Designing a minibinder for a DUF1579 domain-containing protein

How can a small protein cover a surface where aromatic rings, charged side chains and polar loops lie close together? Nonpolar groups gain from burial, but polar groups that lose water need new partners. This is the problem for a 68-residue minibinder whose target is a DUF1579 domain-containing protein from Pseudomonadota. All structures and binding effects here are predicted, not measured.

Target sequence: MNAPLPADGRVAPAPGDFPFLGVWALEPGRSVYAFGMPPLDGTYTVALDDDGWLDITSRWRTAAGRTREIRFAGKLGGGRFPYSSTSAADELGFEFEPPDLLRSSAFKNNEKVHWAERRLDGSGVWMTISVFGRFSDGRVYQNKDVYRRVVGGAS

Starting binder: MKFPENYANDPEGQEKFLKGEAFLDKAEDEGKELTEKDLLKFLKENFSDDPDMIEAFYLEGASFTKKD

Each step mutates the incumbent, the best binder so far, and mutations carry forward only when their variant replaces it.

Step 1. In helix 3, binder Leu59 lies against target His114, while binder Ser63 grazes target Trp60, Glu69, Ser85 and Thr86. What does Leu59Ile + Ser63Leu do?

Result: The predicted effect is positive, giving a new incumbent. Ile59 adds target Phe35 and Tyr141, and Leu63 meets target Ile70. Greater nonpolar burial probably helps, though neither mutation is tested alone.

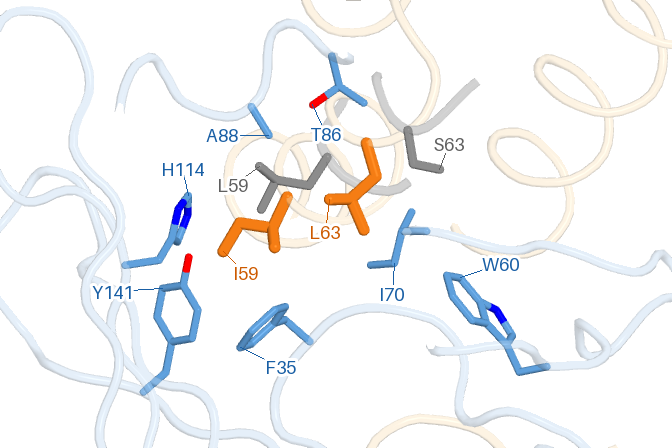
Leu59Ile + Ser63Leu near target Phe35, Ile70, His114 and Tyr141, with old side chains gray, new ones orange and target residues blue. In every panel, a dashed line is a polar contact in that particular model; some don't hold up in repeat predictions, and the text doesn't count them.

Step 2. Binder loop residue Thr65 hydrogen-bonds to target Ser87 through both backbone and side chain. How does Thr65Ile fare?

Result: Its predicted effect is negative. Ile65 loses both bonds and only brushes target Ser85, suggesting that the hydroxyl helps align the two loops.

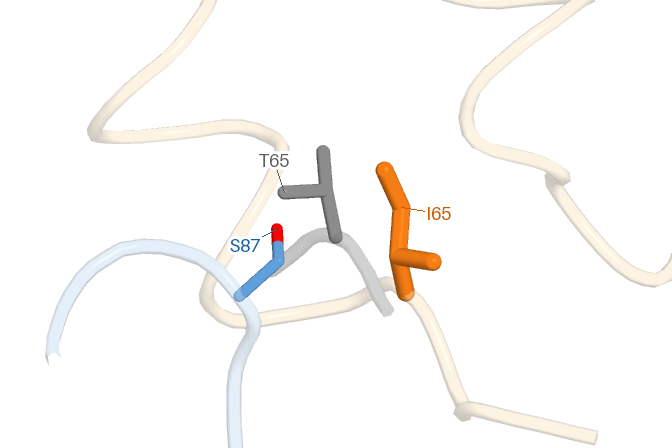
Thr65Ile beside target Ser87.

Step 3. In the binder's loops, Lys2 contacts target Pro28, Ser31 and Pro38, and Lys67 contacts target Ser87 and Asp90. Phe64 in helix 3 rests on target Trp60, Arg68 and Ile70. What follows from Lys2Gln + Phe64Gly + Lys67Arg?

Result: The predicted effect is strongly negative, and the binder cannot be placed reliably. Trading a packed ring for flexible glycine is a plausible cause, but the other mutations may contribute.

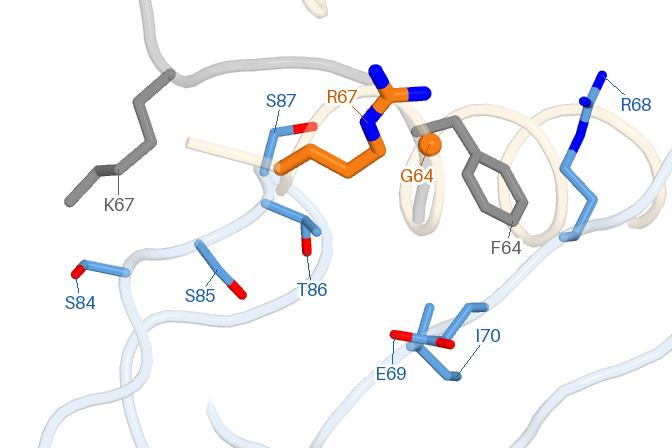
Phe64Gly + Lys67Arg overlaid on the incumbent's pose, near target Arg68, Ile70 and Ser87.

Step 4. Binder loop residue Phe3 touches target Met37, and Tyr58 in helix 3 hydrogen-bonds to target Lys108. What about Phe3Ile + Tyr58Ile?

Result: The predicted effect is neutral, so the incumbent stays. The binder sits differently, with Ile3 lacking a steady partner and Ile58 meeting target Phe35 and Phe135. Gains may offset losses.

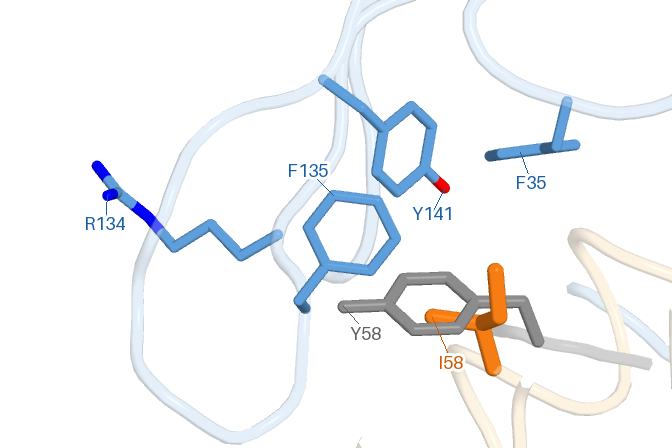
Tyr58Ile near target Phe35 and Phe135, with the incumbent overlaid on the variant's pose.

Step 5. Binder Asp29 in helix 1 forms a salt bridge with target Arg66, and Glu55 in helix 3 touches target Phe135. How does Asp29Gly + Glu55Met compare?

Result: The predicted effect is negative. Met55 contacts target Phe35, Phe135 and Ser136, but binder positions 28 and 29 both lose salt bridges to target Arg66, which may outweigh the added packing.

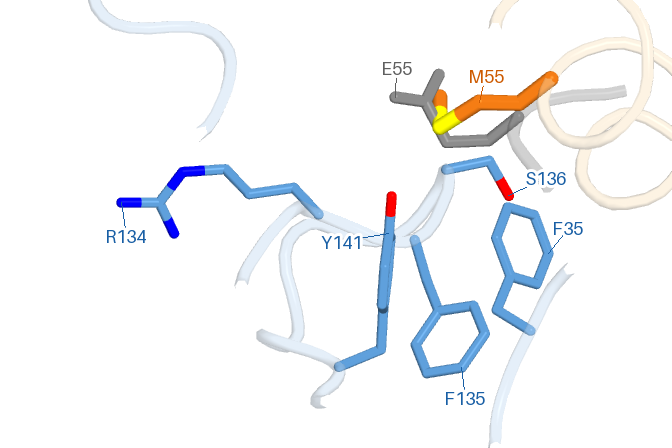
Glu55Met near target Phe35, Phe135 and Ser136.

Step 6. Binder Phe17 in helix 1 covers target Gly36 and Met37, which binder Glu60 in helix 3 only skims. Binder Leu63 touches target Ile70. What does Phe17Trp + Glu60Tyr + Leu63Asp bring?

Result: A positive predicted effect makes this the incumbent. The pose shifts, and Trp17 keeps the same partners. Tyr60 meets target Trp60 and hydrogen-bonds to target Arg68, while Asp63 adds hydrogen bonds to target Tyr83 and Thr86. Binder Glu21 gains a salt bridge to target Arg68. Together, these polar links may explain the gain.

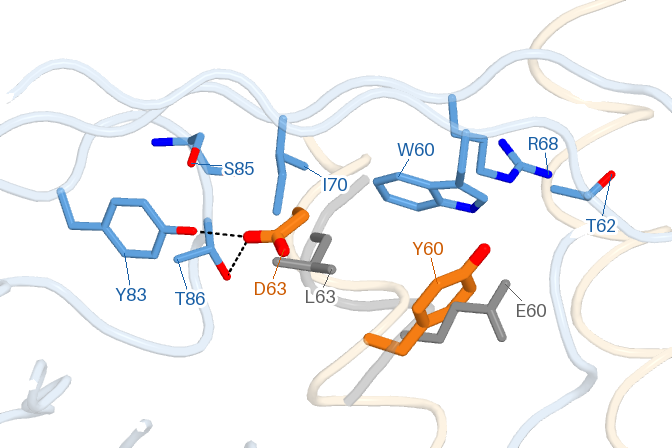
Glu60Tyr + Leu63Asp among target Trp60, Arg68, Tyr83 and Thr86.

Step 7. Binder Glu21 in helix 1 touches target Thr62 and pairs with target Arg68. What happens with Glu21Trp?

Result: The predicted effect is strongly negative, with no dependable pose. Tryptophan removes the charge pair and may crowd the site.

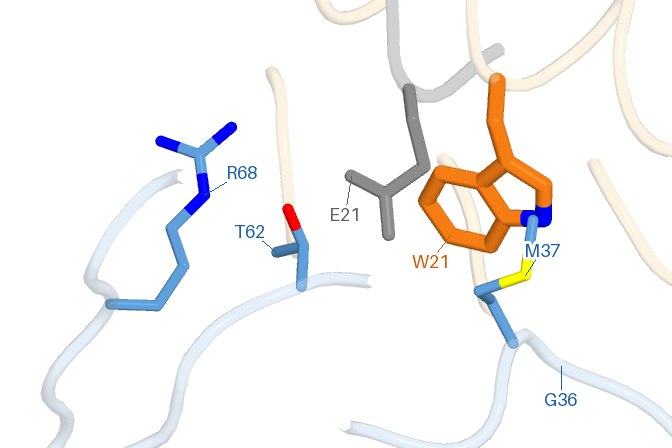
Glu21Trp near target Thr62 and Arg68.

Step 8. Binder Trp17 covers target Gly36 and Met37, and binder Tyr60 engages target Trp60 and Arg68. Where does Trp17Leu + Tyr60Asp lead?

Result: The pair has a negative predicted effect. Leu17 keeps both partners, whereas Asp60 exchanges its own for target Phe35. The smaller side chains probably fill the interface less well.

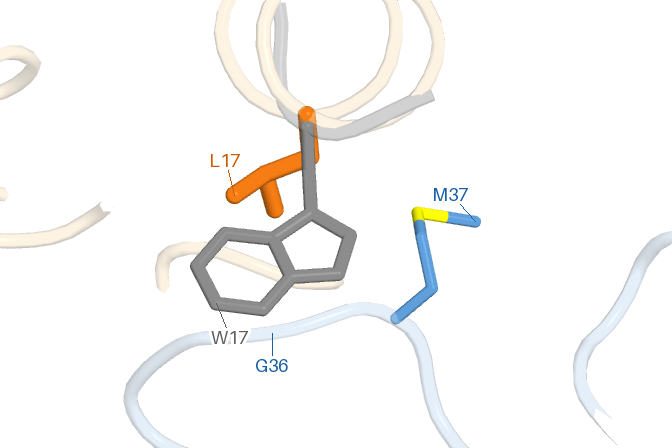
Trp17Leu beside target Gly36 and Met37.

Step 9. Binder Glu21 pairs with target Arg68, and Glu36 in helix 2 hydrogen-bonds to target Ser87. What does Glu21Lys + Glu36Leu do?

Result: The predicted effect is strongly negative, leaving the binder's placement uncertain. Lys21 may repel target Arg68, though losing the hydrogen bond could also matter.

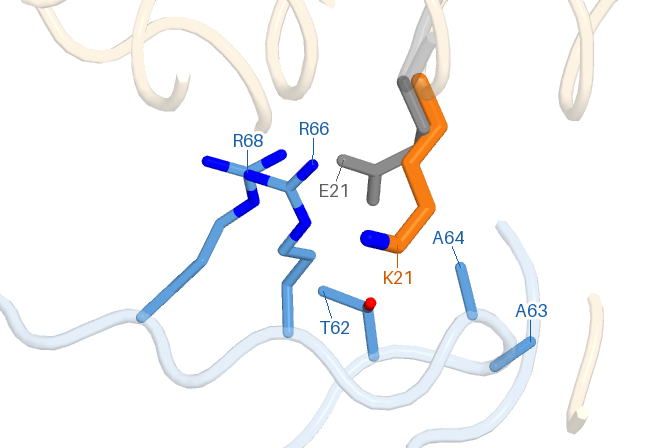
Glu21Lys overlaid on the incumbent's pose, near target Arg66 and Arg68.

Step 10. Binder Asp25 in helix 1 forms salt bridges with target Arg66 and Arg68. How does Asp25Pro fare?

Result: Its predicted effect is strongly negative, and no trustworthy complex emerges. Proline cannot pair with arginine and probably also disturbs the helix.

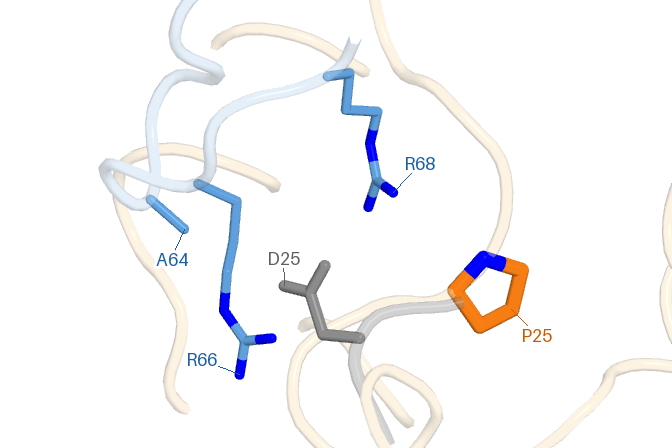
Asp25Pro overlaid on the incumbent's pose, near target Ala64, Arg66 and Arg68.

Step 11. Binder loop residue Tyr7 lies along target Ala34, Phe35 and Gly36. Binder Leu24 in helix 1 touches target Arg68, and binder Glu55 contacts target Phe135 and Ser136. What about Tyr7Ala + Leu24Tyr + Glu55Leu?

Result: With a neutral predicted effect, the incumbent remains. Ala7 makes a backbone hydrogen bond with target Tyr33, Tyr24 only grazes target Arg68, and Leu55 keeps just target Phe135. These changes may cancel.

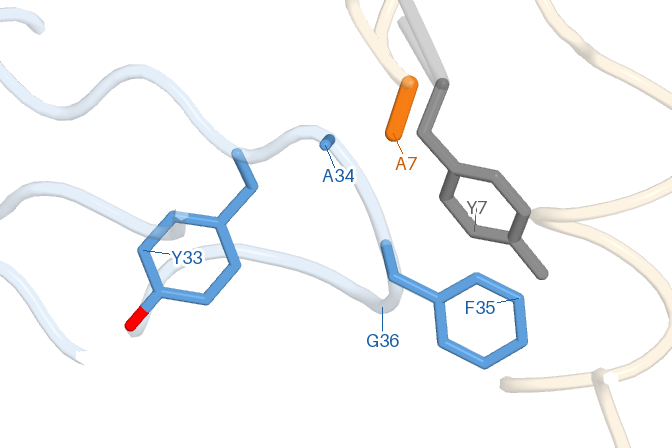
Tyr7Ala beside target Tyr33, Ala34, Phe35 and Gly36.

Step 12. Binder Ala62 in helix 3 scarcely reaches target Thr86, Ser87 and Ala88. What comes of Ala62Ser?

Result: The predicted effect is positive, and the mutation carries forward. Ser62 settles against target Ser87 and Ala88 and hydrogen-bonds to the latter's backbone. A small hydroxyl seems well suited to this loop.

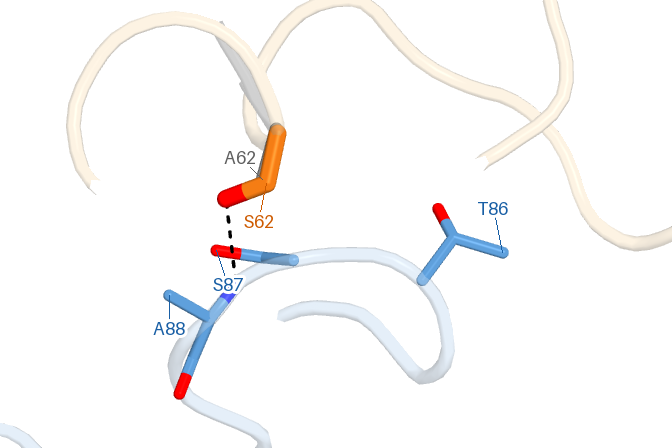
Ala62Ser beside target Thr86, Ser87 and Ala88.

Step 13. Binder Glu55 touches target Phe135 and hydrogen-bonds to target Ser136. How does Glu55Tyr compare?

Result: The predicted effect is neutral, and Glu55 stays. Tyr55 lies against target Arg134, Phe135 and Ser136, so packing may compensate for the lost hydrogen bonds.

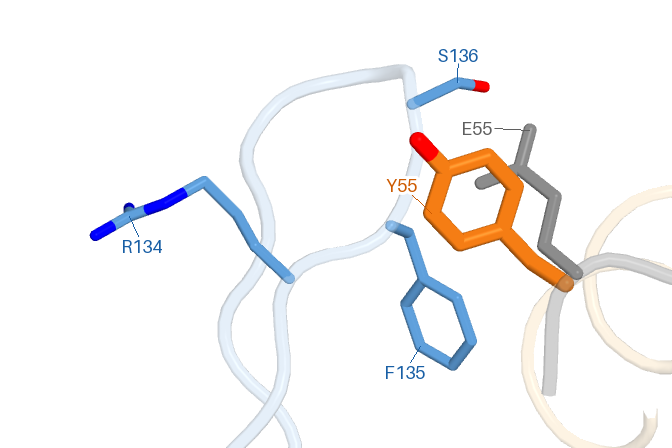
Glu55Tyr near target Arg134, Phe135 and Ser136.

Step 14. Binder Asp29 pairs with target Arg66, binder Glu55 bonds to target Ser136, and binder Tyr60 engages target Trp60 and Arg68. What follows from Asp29Phe + Glu55Leu + Tyr60Phe?

Result: Together they have a strongly negative predicted effect, and no reliable pose is found. Glu55Leu appeared in a neutral variant earlier, so suspicion falls on removing the partners of both arginines.

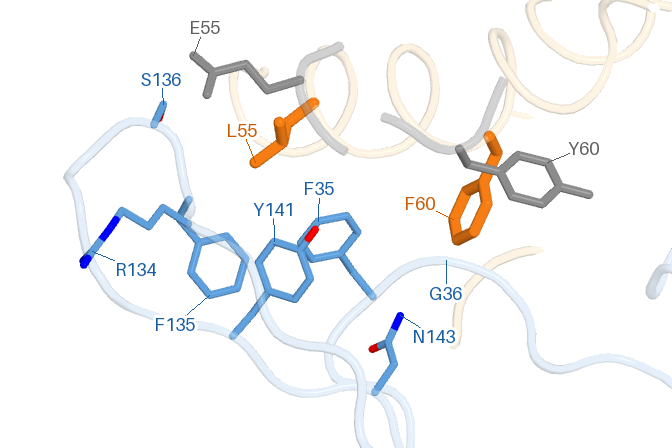
Glu55Leu + Tyr60Phe near target Phe35, Phe135 and Ser136.

Step 15. Binder Tyr7 now only brushes target Gly36, while binder Asp63 contacts target Ile70, Tyr83 and Ser87. What does Tyr7Gln + Asp63Tyr do?

Result: The predicted effect is positive, and this variant takes over. Gln7 hydrogen-bonds to the backbone of target Tyr33 and Gly36. Tyr63 fits against target Ile70, Ala88 and His114, hydrogen-bonding to the histidine. Binder Glu36 and Tyr58 also engage target Lys108. Either mutation could account for the gain.

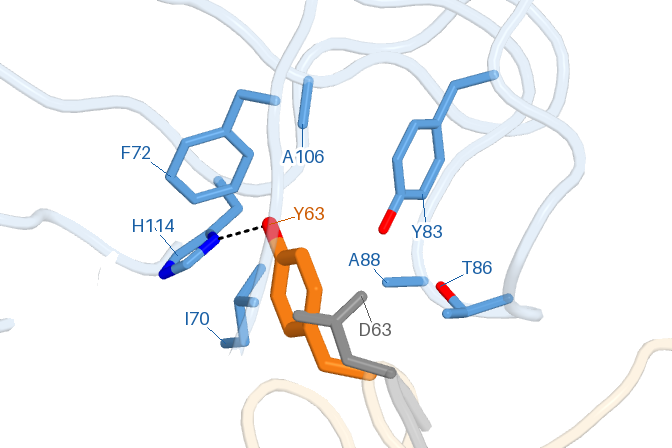
Asp63Tyr among target Ile70, Ala88 and His114.

Step 16. Binder Leu24 touches target Arg68, and binder Asp25 pairs with target Arg66 and Arg68. What happens with Leu24Gln + Asp25Tyr?

Result: The predicted effect is strongly negative, with no credible placement. As with proline at position 25, losing the carboxylate is a likely cause, though Gln24 may contribute.

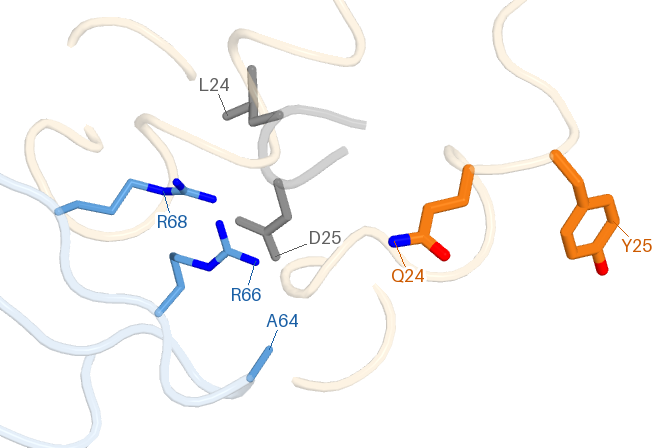
Leu24Gln + Asp25Tyr overlaid on the incumbent's pose, near target Arg66 and Arg68.

The best design comes from step 15. It carries Tyr7Gln + Phe17Trp + Leu59Ile + Glu60Tyr + Ala62Ser + Ser63Tyr, with a strongly positive predicted effect relative to the start and a confidently modelled interface.

Final binder: MKFPENQANDPEGQEKWLKGEAFLDKAEDEGKELTEKDLLKFLKENFSDDPDMIEAFYIYGSYFTKKD

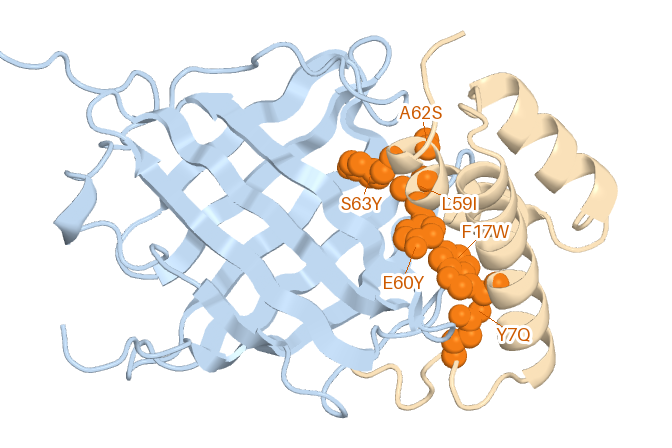
The final complex, with the target pale blue, the binder pale orange and side chains that differ from the start as orange spheres.

The predictions favor an acidic face on binder helix 1, where Glu21, Asp25, Glu28 and Asp29 meet the target's Arg66 and Arg68. They also favor nonpolar bulk at binder positions 17, 59 and 64, covering target Met37, Tyr141 and Trp60 respectively, and tyrosines at binder positions 60 and 63 that both pack and hydrogen-bond. Most of these preferences rest on combined mutations.

Along the target's loops, the favored binder residues are polar: Gln7 beside target Tyr33 and Gly36, and the small hydroxyls of Ser62 and Thr65 around target Ser87 and Ala88. Binder position 55 appears more tolerant. The predictions argue against removing or reversing the helix 1 charges, putting proline or glycine into the contacting helices, losing the rings at positions 60 and 64, or trading the hydroxyl of Thr65 for nonpolar bulk.